# An antibody Fv against a bacterial PilZ domain

The target was a bacterial PilZ domain-containing protein, possibly just one domain of it.

Target sequence: MNTTLLPPERRRNSRIPLVISVRERSASGVVMCVATDISESGMALKRASDSMAPSPVILEFSLPGIEGLVRVTARFIRQIQTASVQLGAVRFDSVPESLNGWLAQCGHSPMT

The binder was an antibody Fv, numbered here sequentially along each chain.

Starting design: VH: EVQLVQSGAELKKPGESLKISCKASGYSFTSYVIVWVRQMPGEGLEWMGSIYPSNSKPRYSLSFEGRVTFSVDKSTTTAYLQWSSLKVSDSAIYYCARAQIGDNQGIIYDPWGQGTLVTVSS VL: DIVMTQSPSSLSASVGDRVTITCRASQSIDRFLNWYQQKPGKAPKVLIYAASSLQSGIPSRFSGSGSGSHFTLTISSLQPEDFATYYCQETYSVPNITFGQGTKVEIK

The site comprised a strand and loop at target R25 to V30, a loop and strand from D50 to E60, and a strand at R71 to T73. Binder residues are marked VH or VL, and unmarked residues belong to the target. All structures and outcomes here are a model's predictions, plausible but untested by experiment.

## CDR-H2 and the VL loops

Round 1 tried VH S50F and VL F32W. The serine, in CDR-H2, grazed A27, while the phenylalanine, in CDR-L1, lay against R25 and R71. Predicted binding was far weaker, and the Fv could not be placed reliably. Either larger side chain may have crowded the interface.

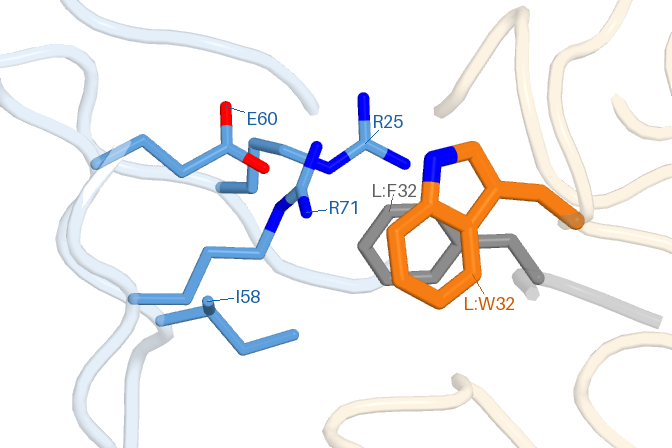
VL F32W is shown with the old side chain gray, the new one orange, and target R25, I58, E60 and R71 blue. The close-ups each come from a single predicted structure, whose polar contacts are dashed; the text counts only contacts that most of the models share.

Round 2 paired VH Y52W with VL P95L. The CDR-H2 tyrosine rested on P54 and hydrogen-bonded to the A53 backbone, and the CDR-L3 proline met S28 and G29. The modelled interface deteriorated sharply, leaving no dependable pose. These target loops may offer little room for extra bulk.

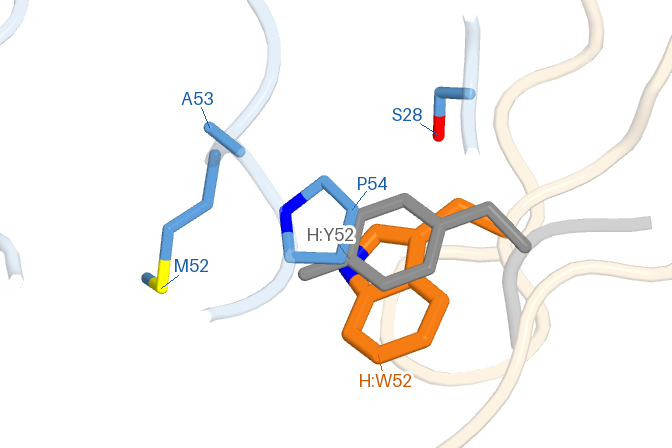
VH Y52W is shown with target S28, M52, A53 and P54.

Round 3 made VL T91V/Y92S in CDR-L3, where the threonine brushed R25 and the tyrosine's backbone hydrogen-bonded to it. The variant was far inferior by the score. Both contacts survived, but VL V94 lost its packing against S26, which hardly explains so large a drop.

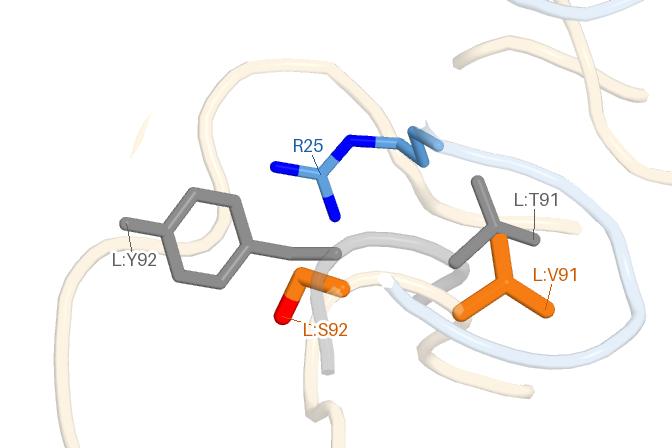
VL T91V/Y92S is shown beside target R25.

Round 4 combined VH Y52H and VL Y92V, replacing the tyrosines that met A53 and P54 on one side and R25 on the other. The modelled interaction got much weaker, with no trustworthy pose. The smaller, more polar histidine may have covered P54 poorly, though the valine could also be responsible.

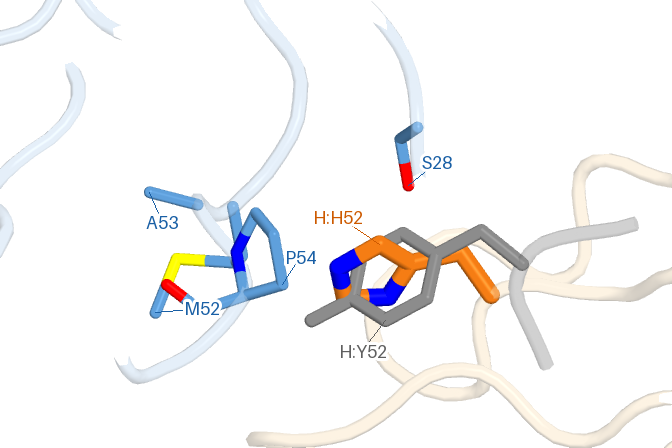
VH Y52H is shown with target S28, M52, A53 and P54.

## CDR-H3 and its flanking loops

Round 5 introduced VH Q105W and VL V94L. The CDR-H3 glutamine lay on I58, and the CDR-L3 valine on S26 and G29. Predicted binding was weaker. Yet the tryptophan added R71, the leucine added R25, and the VL T91 backbone gained a hydrogen bond to R25, so the contacts do not explain the result.

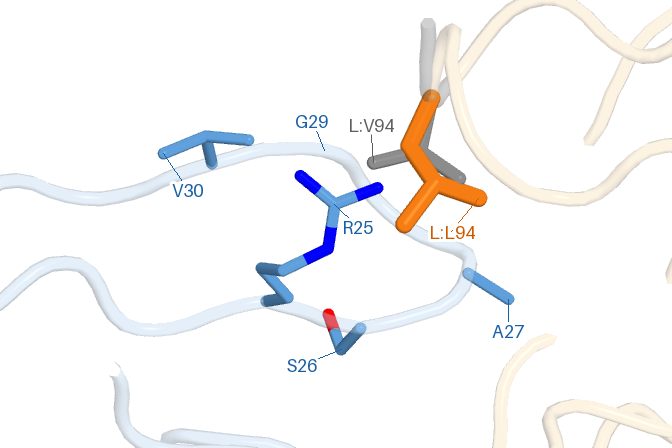
VL V94L is shown with target R25, S26, G29 and V30.

Round 6 tested VH Y52N and VL P95D, removing the rings that lay on P54 and on S28 and G29, respectively. The pair was expected to reduce affinity greatly, and no reliable complex emerged. Small polar groups probably could not replace that packing.

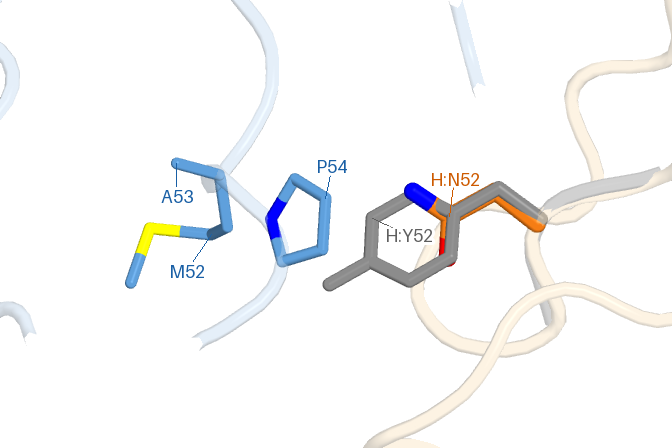
VH Y52N is overlaid on the earlier pose beside target M52, A53 and P54.

Round 7 made VH I107N and VL F32R. The CDR-H3 isoleucine touched S26, A27 and I58, and the phenylalanine touched R25 and R71. The modelled interface deteriorated severely, and its arrangement was uncertain. Lost nonpolar packing and a positive charge beside target arginines are both plausible causes.

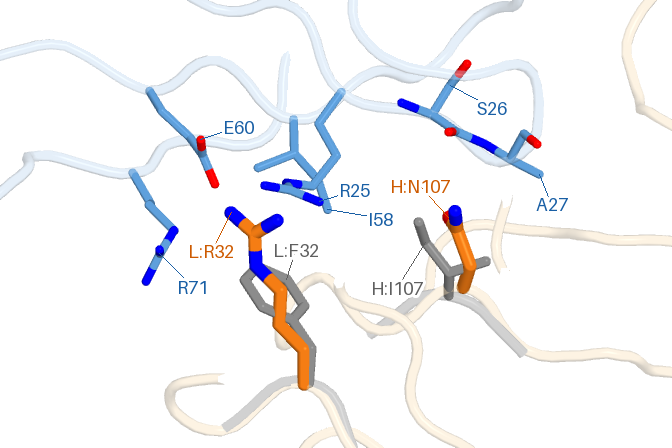
VH I107N and VL F32R are overlaid on the earlier pose near target R25, S26, A27, I58 and R71.

Round 8 tried VH D103S in CDR-H3 and VL I97V in CDR-L3, where neither original residue touched the target consistently. Predicted binding was stronger, and both mutations were carried forward in the current lead. The serine grazed T73, the valine made no regular contact, and VH Q105 gained a hydrogen bond to the R71 backbone. The benefit may have come indirectly through loop shape, and cannot be assigned to either mutation alone.

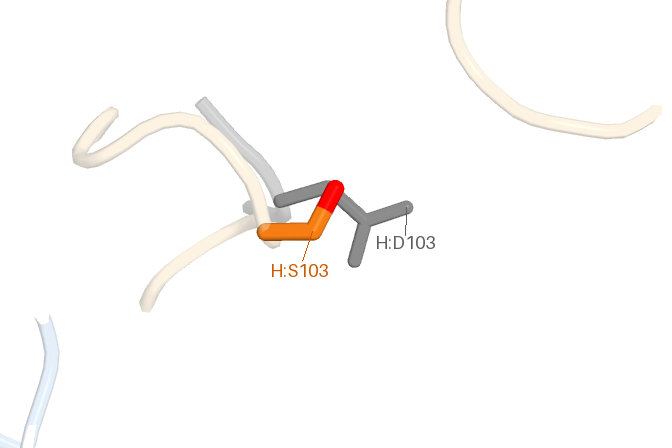
VH D103S is shown with no target residue near enough to draw.

Round 9 made VH Y52N/A99R. The tyrosine now covered M52, A53 and P54, hydrogen-bonding to the backbone of M52 and A53, while the CDR-H3 alanine brushed A27. The variant was far inferior to the current lead by the score, with no credible pose. Losing the ring may have hurt, as may forcing arginine into an alanine's space.

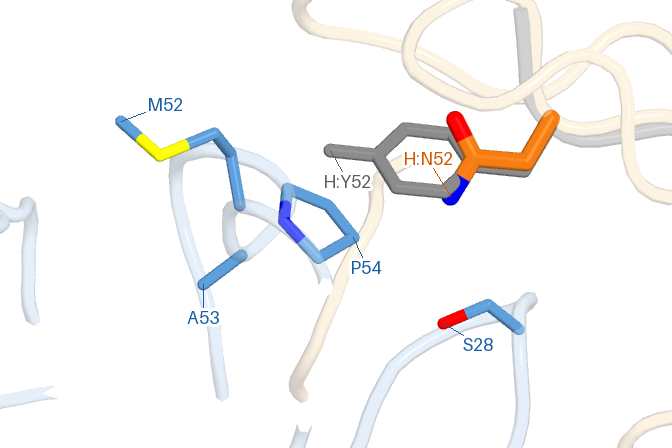
VH Y52N is overlaid on the earlier pose with target S28, M52, A53 and P54.

Round 10 tested VH Y32F/S103A. The CDR-H1 tyrosine lightly touched S55, P56 and R75, as the serine did T73. Predicted binding was essentially unchanged, and neither mutation was kept. Only the faint R75 contact disappeared, suggesting that neither hydroxyl mattered much.

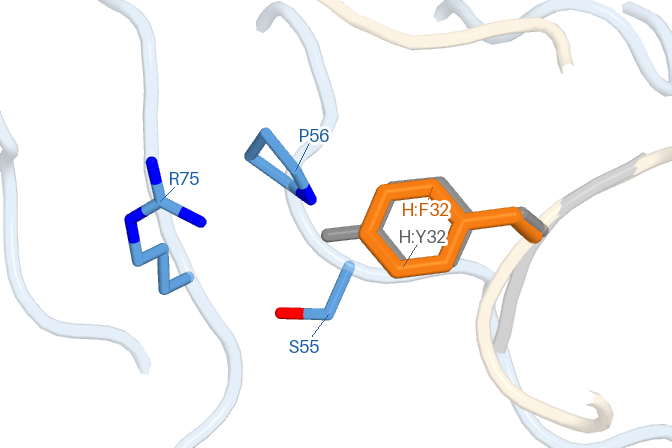
VH Y32F is shown with target S55, P56 and R75.

## The R71 strand and the M52 loop

Round 11 paired VH I107N with VL D30W. The isoleucine lay against R25, S26 and A27, and the CDR-L1 aspartate formed a salt bridge with R71. The modelled interaction got much weaker, and no pose could be trusted. Tryptophan cannot form that salt bridge, and asparagine probably packs less well than isoleucine.

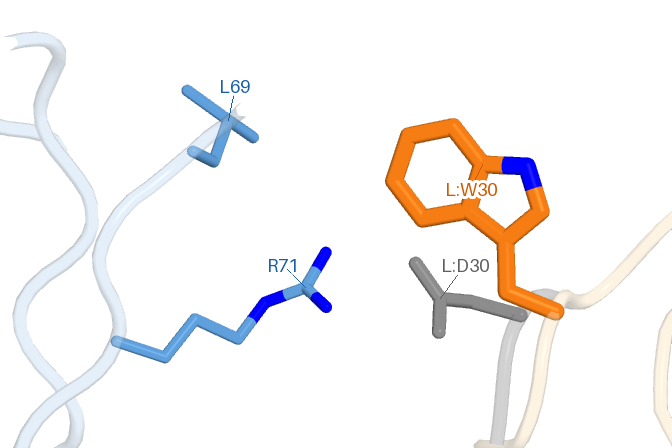
VL D30W is overlaid on the earlier pose near target L69 and R71.

Round 12 made VH N55D/Q105F. The CDR-H2 asparagine touched and hydrogen-bonded to S51, while the glutamine lay on I58 and R71 and bonded to the R71 backbone. The modelled interface improved, and both mutations joined the current lead. The aspartate now met M52 and hydrogen-bonded to its backbone, and the phenylalanine covered I58, R71 and V72. Nearby, VH V33 traded S28 for P54, VH K57 reached S51, and VH Y52 lost its bond to M52. A flat ring plausibly suits the nonpolar surface of these strands, and a carboxylate readily accepts backbone hydrogen bonds, but neither mutation was tested alone.

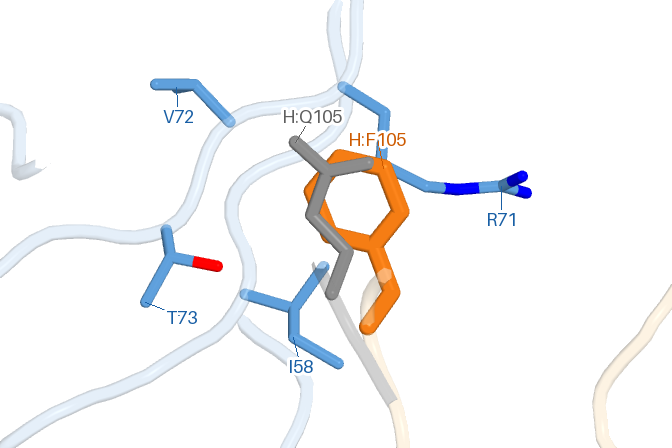
VH Q105F is shown with target I58, R71, V72 and T73.

Round 13 combined VH Y52F and VL Y92R. The VH tyrosine covered M52 to P54 and bonded to the A53 backbone, and the VL tyrosine's backbone bonded to R25. Predicted binding held about level, so the current lead stayed. Phenylalanine kept the packing without the hydrogen bond, and VH S31 gained a backbone bond with S55. Arginine kept the backbone bond to R25 despite their like charges. At VH 52, the ring therefore seemed to matter more than the hydroxyl.

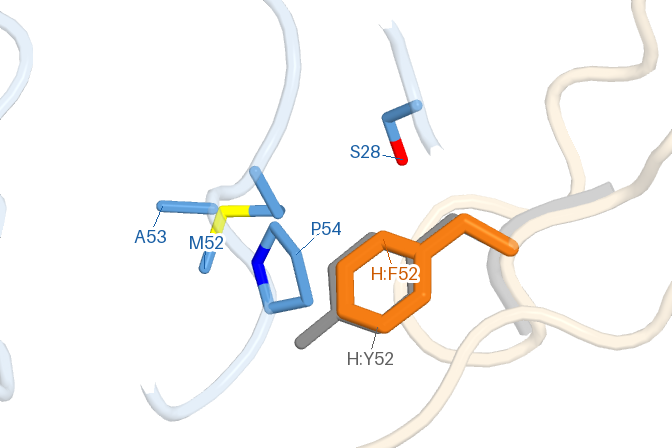
VH Y52F is shown with target S28, M52, A53 and P54.

## Around I58 and the S28 loop

Round 14 tried VH F105G and VL D30Y, replacing the ring on I58, R71 and V72 and the salt-bridge partner of R71. The modelled interaction got weaker. Glycine only skimmed I58 and T73, tyrosine scarcely reached R71, and CDR-H2 contacts rearranged. Lost packing, lost charge pairing or both were the likely cause.

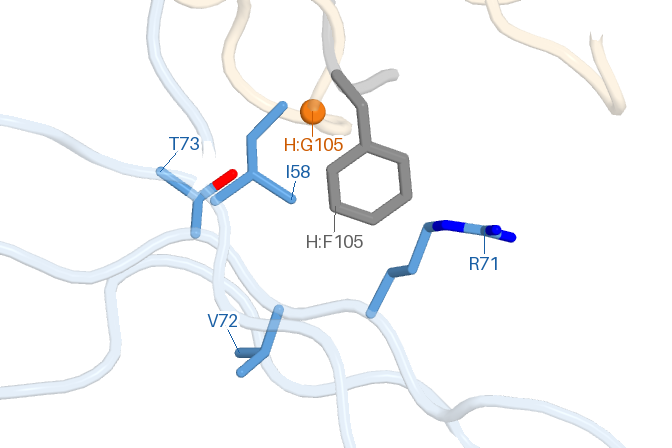
VH F105G is shown with target I58, R71, V72 and T73.

Round 15 made VH F105Y and VL P95F, changing that same ring and the proline on S28 and G29. The pair was expected to reduce affinity greatly. Tyrosine kept the packing and bonded to the R71 backbone, but VL F95 had no lasting target contact. Although VL V94 gained V30, VH Y52 lost its A53 bond, VH I101 lost V57, and VH I107 lost I58. This points toward the proline's replacement without proving it responsible.

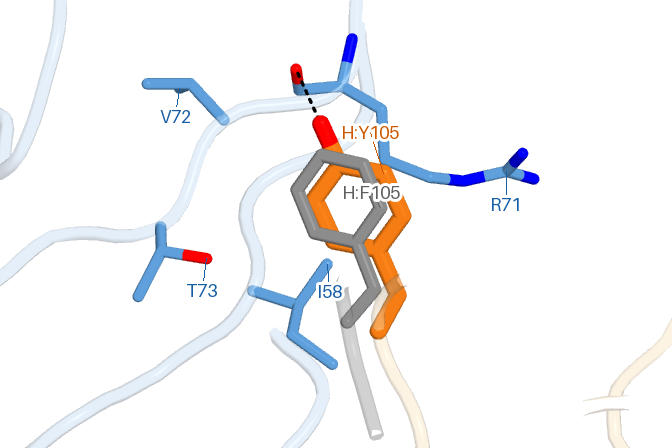
VH F105Y is shown with target I58, R71, V72 and T73.

Round 16 tested VH S50N/I101V. The serine grazed A27, and the CDR-H3 isoleucine lay along P56, V57 and I58. The variant was comparable by the score and was not kept. Asparagine hydrogen-bonded to the A27 backbone, VH S31 bonded to S55 and VH V33 regained S28, while the new valine lost V57. Gains and losses may have cancelled.

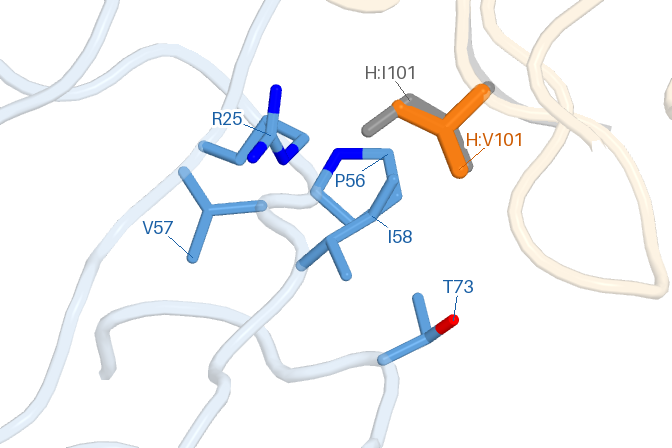
VH I101V is shown with target P56, V57 and I58.

Round 17 paired VH F105S with VL V94I. The ring covered I58, R71 and V72, and the valine met S26 and G29. Predicted binding was weaker. Serine formed hydrogen bonds with T73 but lost V72, isoleucine kept only G29, and VH D55 shifted from M52 to S51. The new polar contacts apparently did not make up for the lost packing.

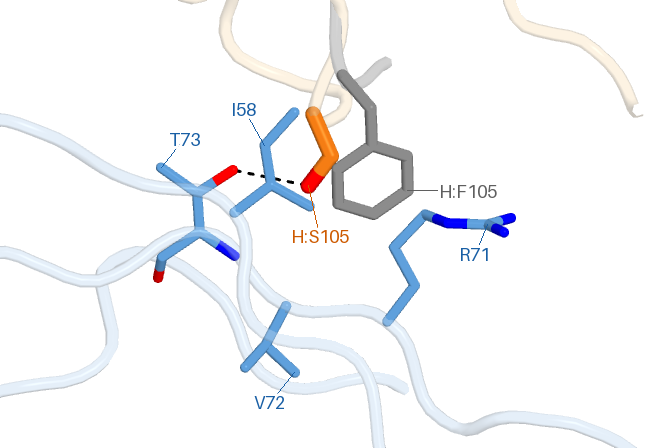
VH F105S is shown with target I58, R71, V72 and T73.

## The whole interface

The best design came from round 12 and carried VH N55D/D103S/Q105F and VL I97V. Its predicted binding was far stronger than the starting design's, although confidence in the modelled interface was only moderate.

Final design: VH: EVQLVQSGAELKKPGESLKISCKASGYSFTSYVIVWVRQMPGEGLEWMGSIYPSDSKPRYSLSFEGRVTFSVDKSTTTAYLQWSSLKVSDSAIYYCARAQIGSNFGIIYDPWGQGTLVTVSS VL: DIVMTQSPSSLSASVGDRVTITCRASQSIDRFLNWYQQKPGKAPKVLIYAASSLQSGIPSRFSGSGSGSHFTLTISSLQPEDFATYYCQETYSVPNVTFGQGTKVEIK

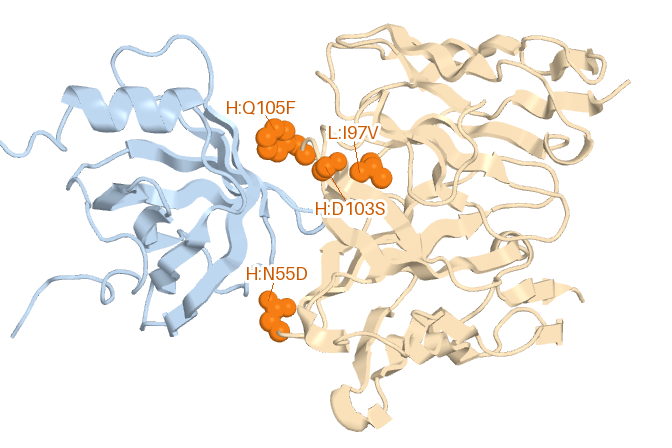
The final complex is shown with the target pale blue, the binder pale orange, and side chains that differ from the start as orange spheres.

The predictions favor nonpolar CDR-H3 side chains around target I58: phenylalanine at VH 105, isoleucine at VH 107, and isoleucine or perhaps valine at VH 101, with a small neutral residue at VH 103. Along the D50 to P54 loop, they favor tyrosine or phenylalanine at VH 52, accompanied in the best design by VH D55 on the M52 backbone and VH K57 paired with D50. In VL, they favor an acidic residue at 30 opposite R71, phenylalanine at 32 against R25 and R71, and compact valine and proline at 94 and 95 on the S26 to G29 loop.

Because mutations came in pairs, the cautions are tentative. The predictions argue against extra bulk beside that small loop, polar replacements for VH I107, tryptophan or smaller polar residues at VH 52, and very small residues at VH 105. Added contacts alone did not guarantee stronger predicted binding.